The target is the bacterial small ribosomal subunit protein uS8: MNFMDSISNMIIMLKNASLAGKESISFPSSKIKNAIAECLKKEGYVGQVSKKVKKGFPVLEIELVYTDKTPKITEVERISKQSRRVYFKMKDIHSIRNGSGLLVLSTPKGILSGKEARKEQVGGEALFKLW

The starting binder is a nanobody of 122 residues: QVQLQESGGGLVQAGGSLRLSCAASGSLFGGSSFGWYRQAPGKEREFVATIDFEGSTDYADSVKGRFTISRDNAKNTVYLQMNSLKPEDTAVYYCAVVQHNPDEPDSLEYYWGQGTQVTVSS

Numbering is sequential along each chain and follows no antibody scheme. All structures and binding effects described here are computed, and none is measured.

On the target, the site spans a helix bearing M13 and N16, a strand from I25 to P28, a polar stretch around S30 and K33, and a turn leading to F57. The binder's CDR3 lies across the helix and strand, and its CDR2 meets target S30. Binder Y37, T50, A96, V98 and Y110 surround target F57. Each round edits the template, meaning the best design so far.

## Round 1: G30F/H100D/Y110D

Binder G30 grazes the target's N-terminal region. H100 rests on target M13, I25 and F27 and hydrogen-bonds to the S26 backbone, while Y110 lies against target K55 and F57.

With these swaps the design is less likely to bind, by the model, and the template stays. No reliable pose emerges, so contacts cannot explain the loss.

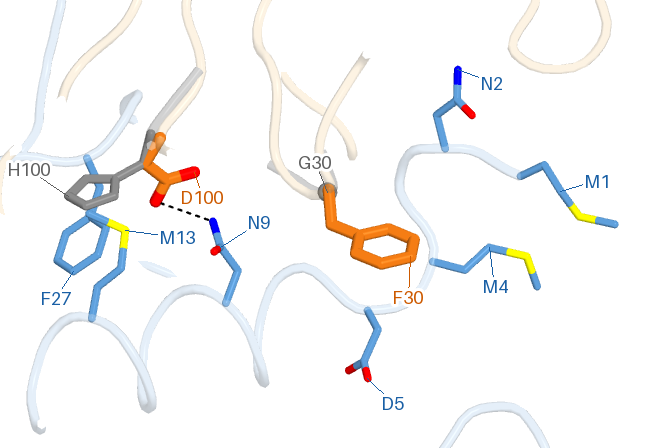
H100D and G30F near target M4, N9, M13 and F27, with old side chains gray, new ones orange and target residues blue. Only one of the repeated predictions is pictured each time, with dashes for its possible hydrogen bonds; a bond that most other predictions lack is treated as absent in the text.

## Round 2: F53E/V98A/H100N

Binder F53, in CDR2, has no consistent partner. In CDR3, V98 touches target P28 and F57, and H100 bridges the target's helix and strand.

Predicted affinity increases greatly, and this design becomes the template. E53 forms a salt bridge with target K33 and hydrogen bonds with S6 and S30. A98 keeps valine's partners, and N100 keeps histidine's except target I25. The new polar network is a plausible cause, but the swaps arrive together and none can be credited alone.

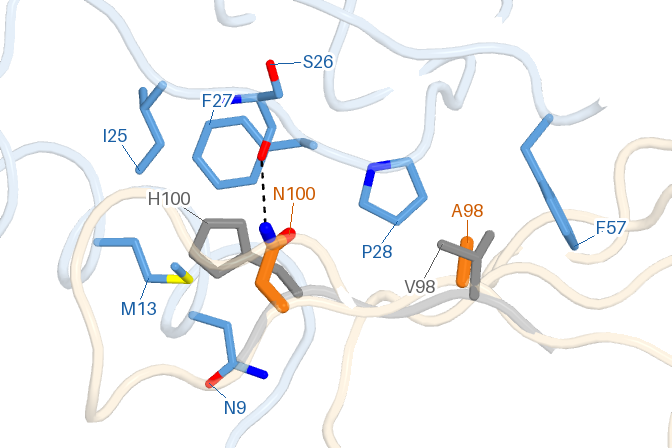
H100N and V98A with target M13, S26, F27, P28 and F57.

## Round 3: F29Y/N100Y/L108V

Binder F29, in CDR1, brushes target F3 and N9. N100 contacts target M13, F27 and the S26 backbone, and L108 leans on target P28 and V59.

The modelled interface deteriorates sharply. Y100 hydrogen-bonds to the backbone of target S6 and M10 instead of S26, V108 hardly reaches the strand, and Y29 remains peripheral. Binder E53 also loses its bond to target S30. A looser hold on the strand may be responsible, though each swap's share is unknown.

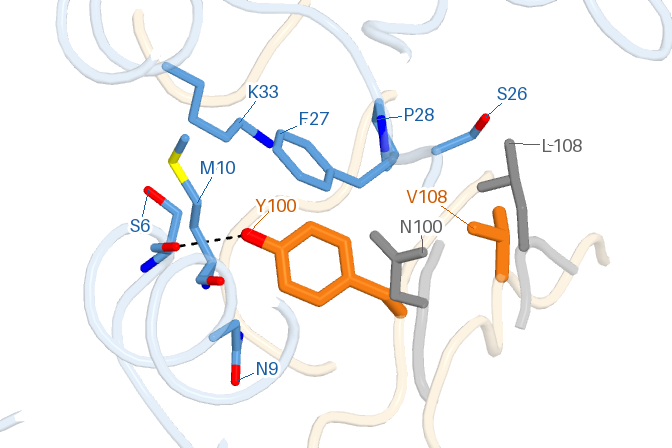
N100Y and L108V with target S6, M10, S26, F27 and P28.

## Round 4: D106L

Binder D106, in CDR3, skims target M13, K22 and S24 through S26. Leucine leaves predicted affinity about the same and is not kept. It settles against target M13, N16, A17 and K22, so added packing here does not necessarily bring a gain.

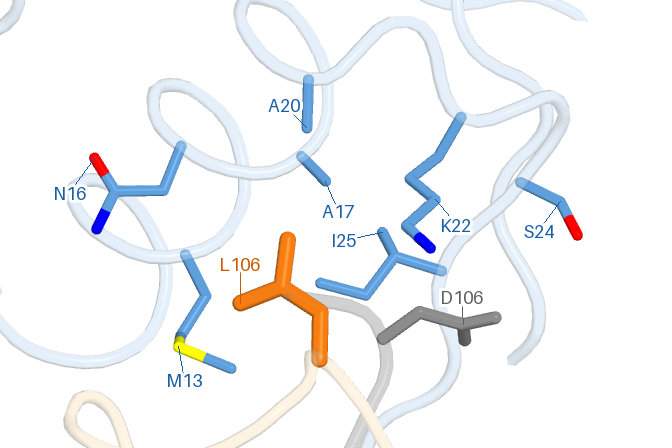
D106L with target M13, N16, A17 and K22.

## Round 5: N100Y

This time tyrosine alone replaces binder N100, which touches target M13 and F27 and bonds to the S26 backbone. The swap is expected to hurt binding. Y100 packs against target M13, I25 and F27 and bonds through its backbone to N9, but the S26 bond disappears. The large ring probably fits less well between helix and strand than a compact amide.

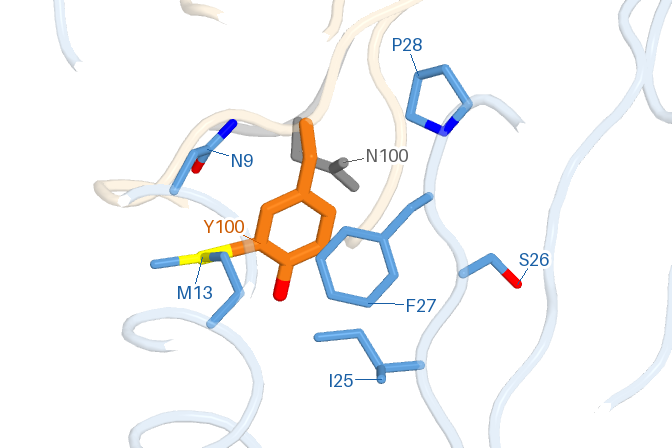
N100Y with target N9, M13, I25, S26 and F27.

## Round 6: A98N/N100Q/E104Q

Binder A98 contacts target P28 and F57, N100 links helix and strand, and E104 grazes target M13.

The design is about as likely to bind as the template, by the model, and is set aside. N98 keeps alanine's partners, Q100 rests on target N9 and M13, and Q104 makes no lasting contact. The bond to target S26 is gone here too, which suggests that its loss may not fully explain round 5.

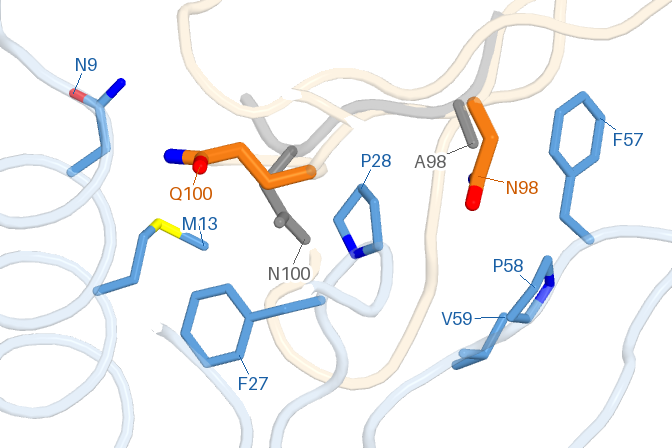
N100Q and A98N with target N9, M13, P28 and F57.

## Round 7: Y110W

Binder Y110, late in CDR3, lies against target K55 and F57. With tryptophan, predicted binding holds steady and the template stays. The larger ring keeps both partners and adds target K54, so either aromatic seems adequate.

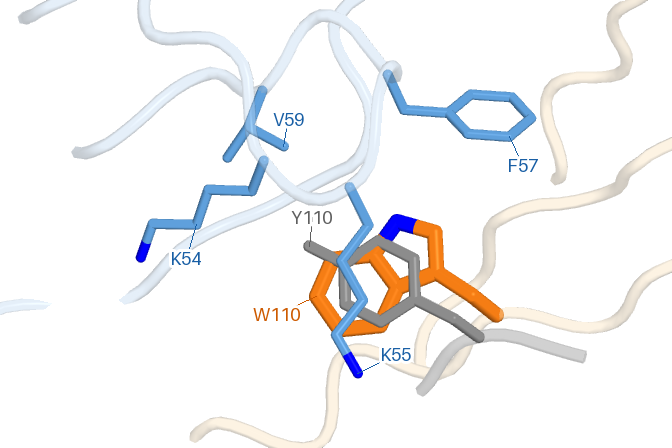
Y110W with target K54, K55 and F57.

## Round 8: D106S

Serine replaces binder D106, which only skims target K22 and its surroundings. The modelled interface improves, and the swap joins the template.

S106 sits against target K22, while binder E54 takes over from D52 in bonding to the target K31 backbone. That CDR2 shift also occurs in rounds 5 and 6 without benefit, and leucine removes the same charge to no effect. A small, neutral, polar residue may suit this edge, but the contacts do not settle why.

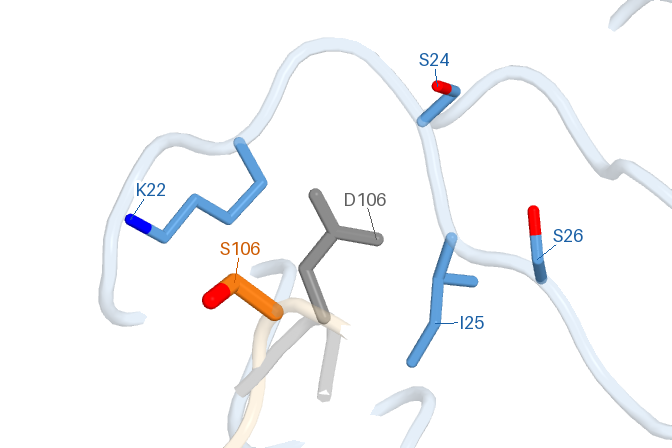
D106S with target K22, S24, I25 and S26.

## Round 9: D52N

Binder D52, in CDR2, rests on target S30. Its amide counterpart is predicted to boost binding and is carried forward.

N52 keeps that contact and adds a hydrogen bond to the target S29 backbone. Asparagine can donate to a backbone carbonyl where aspartate cannot, which likely contributes. Elsewhere, the binder N100 backbone gains a bond to target N9.

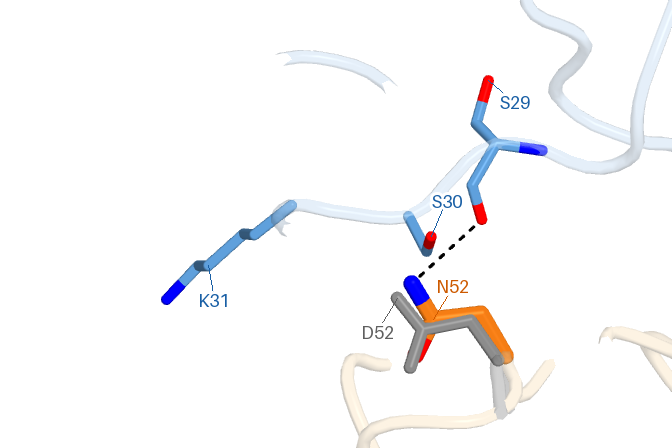
D52N with target S29, S30 and K31.

## Round 10: E53Y

Binder E53 pairs with target K33 and hydrogen-bonds to target S6 and S30. With tyrosine, predicted affinity decreases steeply.

Y53 holds on to target S30 but loses K33 and S6, and the backbones of binder G30 and N100 release target N9. This single swap suggests that the carboxylate anchors the polar patch, and supports a role for F53E in round 2.

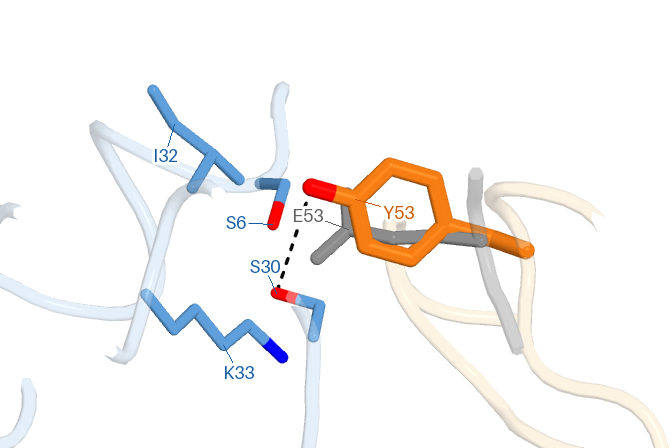
E53Y with target S6, S30, I32 and K33.

## Round 11: S33L

Binder S33, in CDR1, touches target F57. Leucine here makes the design far less likely to bind, by the model. L33 reaches target P28, F57 and P58, but binder T50 loses the last two, and binder Y37 loses its bond to the target K55 backbone. The extra bulk appears to displace an existing fit.

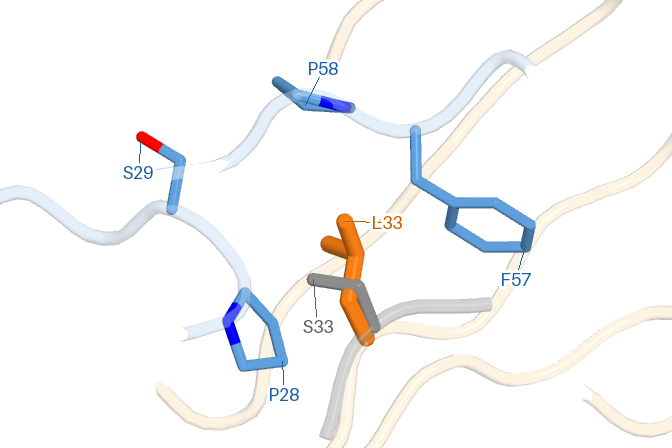
S33L with target P28, F57 and P58.

## Round 12: S27W

Binder S27, in CDR1, has no stable contact with the target. Tryptophan is expected neither to help nor to hurt, and is not adopted. Its ring meets target F3, while binder S106 loses target K22. The target's N-terminal loop may offer little to grip.

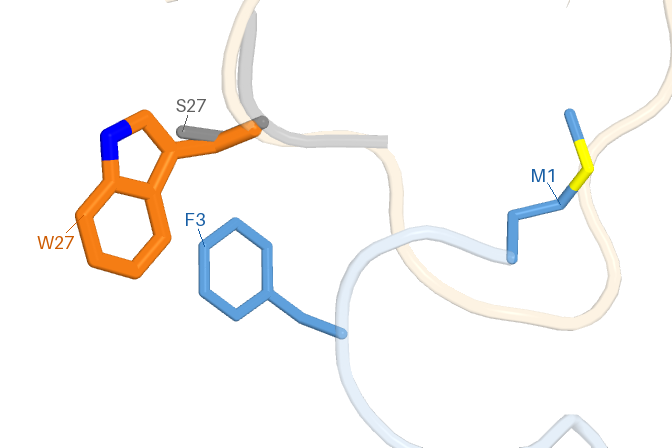
S27W with target M1 and F3.

## Round 13: L28I

Binder L28 just brushes target F3. Predicted affinity is essentially unchanged, so leucine stays. Isoleucine makes the same glancing contact, as fits a position on the rim.

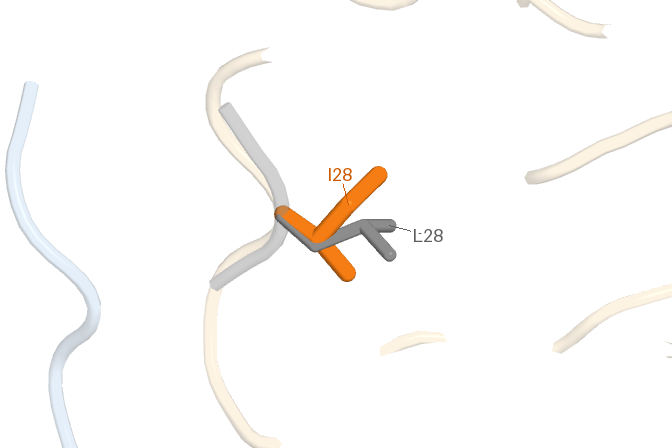
L28I, with no target residue close enough to be drawn.

## Round 14: S33Y

Tyrosine replaces the binder's small S33, next to target F57. The swap is predicted to diminish binding severely.

Y33 contacts target P28, S29, F57 and P58 and bonds to the S29 backbone. Binder N52 loses its own bond there, and binder T50 and E53 each lose some packing. As with leucine, a larger side chain seems to gain contacts at its neighbours' expense.

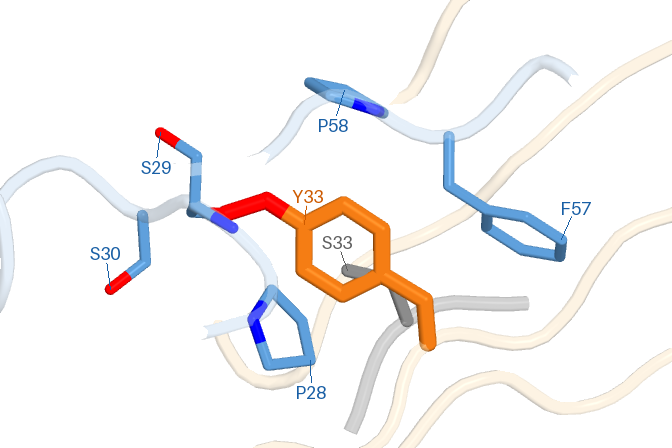
S33Y with target P28, S29, F57 and P58.

## Round 15: E104Y

Binder E104, in CDR3, scarcely reaches target M13. The modelled interface is no better or worse with tyrosine, and the template stands. Y104 is equally detached, so this side chain probably matters little.

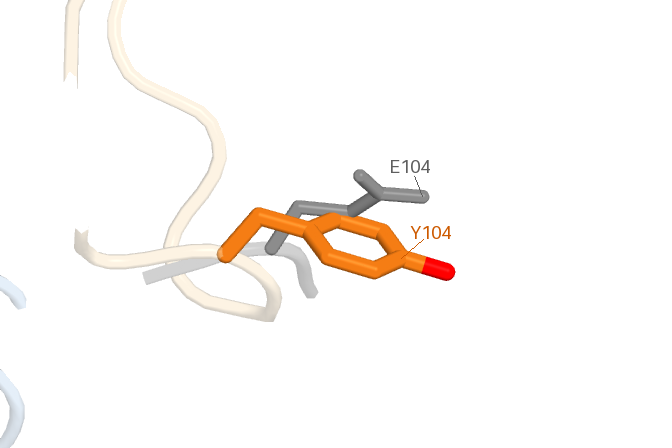
E104Y, with no target residue near enough to show.

## Round 16: S27T

Threonine adds a methyl group to binder S27, which lacks a steady partner. Predicted binding stays level, and serine remains. Like tryptophan, T27 touches target F3 with no evident benefit.

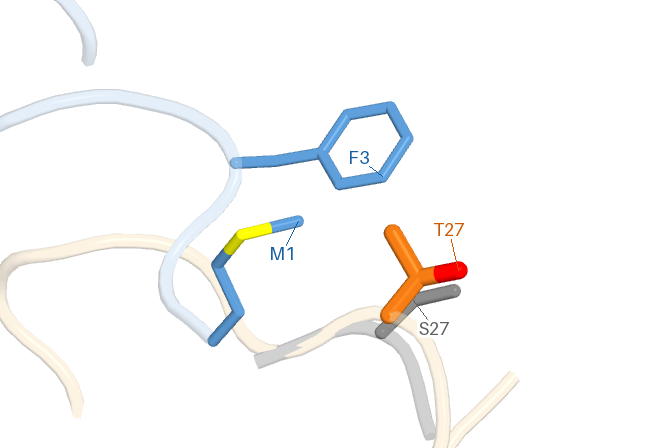
S27T with target M1 and F3.

## Round 17: P105I

Binder P105, in CDR3, sits on target N16. Isoleucine makes no clear difference to predicted affinity and is not retained. It contacts target A20 and K22 instead, apparently an even trade.

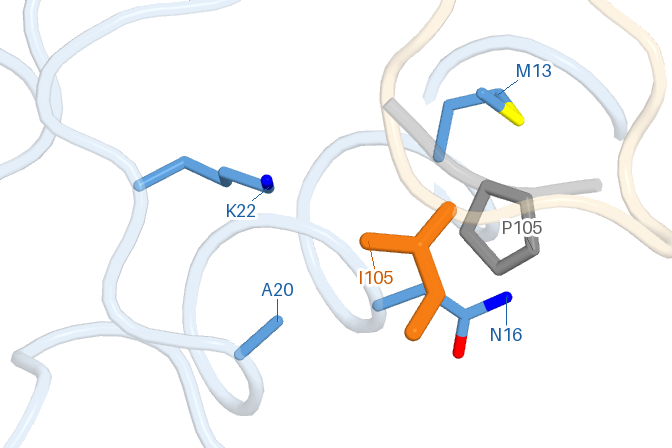
P105I with target M13, N16, A20 and K22.

## The final design

The best design is the template from round 9, carrying D52N/F53E/V98A/H100N/D106S: QVQLQESGGGLVQAGGSLRLSCAASGSLFGGSSFGWYRQAPGKEREFVATINEEGSTDYADSVKGRFTISRDNAKNTVYLQMNSLKPEDTAVYYCAVAQNNPDEPSSLEYYWGQGTQVTVSS

By the model, it is far more likely to bind than the starting nanobody, and its interface is predicted with confidence.

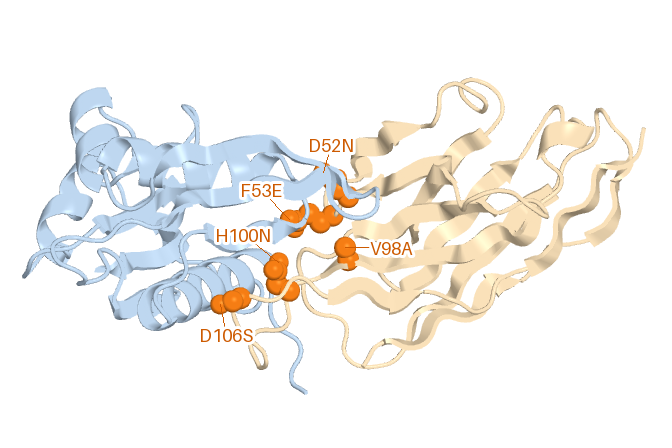
The final complex, with the target pale blue, the binder pale orange and side chains that differ from the start as orange spheres.

## What this target wants

The predictions favor a polar CDR2 facing target S29 through K33. Binder position 53 does best with glutamate, which reaches target K33, S6 and S30, and position 52 with asparagine, which bonds to the target S29 backbone. Binder E54 adds bonds to the backbone of target K31 and I32.

Around target F57, they favor keeping binder S33 small, leaving room for Y37 and T50, with tyrosine or tryptophan at 110. In CDR3, asparagine is preferred to tyrosine at binder position 100, beside target M13 and F27, and serine to aspartate or leucine at 106. Binder L108 covers target P28 and V59, though it is never changed alone.

The swaps to avoid are those that put bulk at binder position 33 or tyrosine at 53 or 100. The swaps tried at binder positions 27, 28, 104 and 105 leave predicted binding about the same, and extra hydrophobic contact on that rim earns little.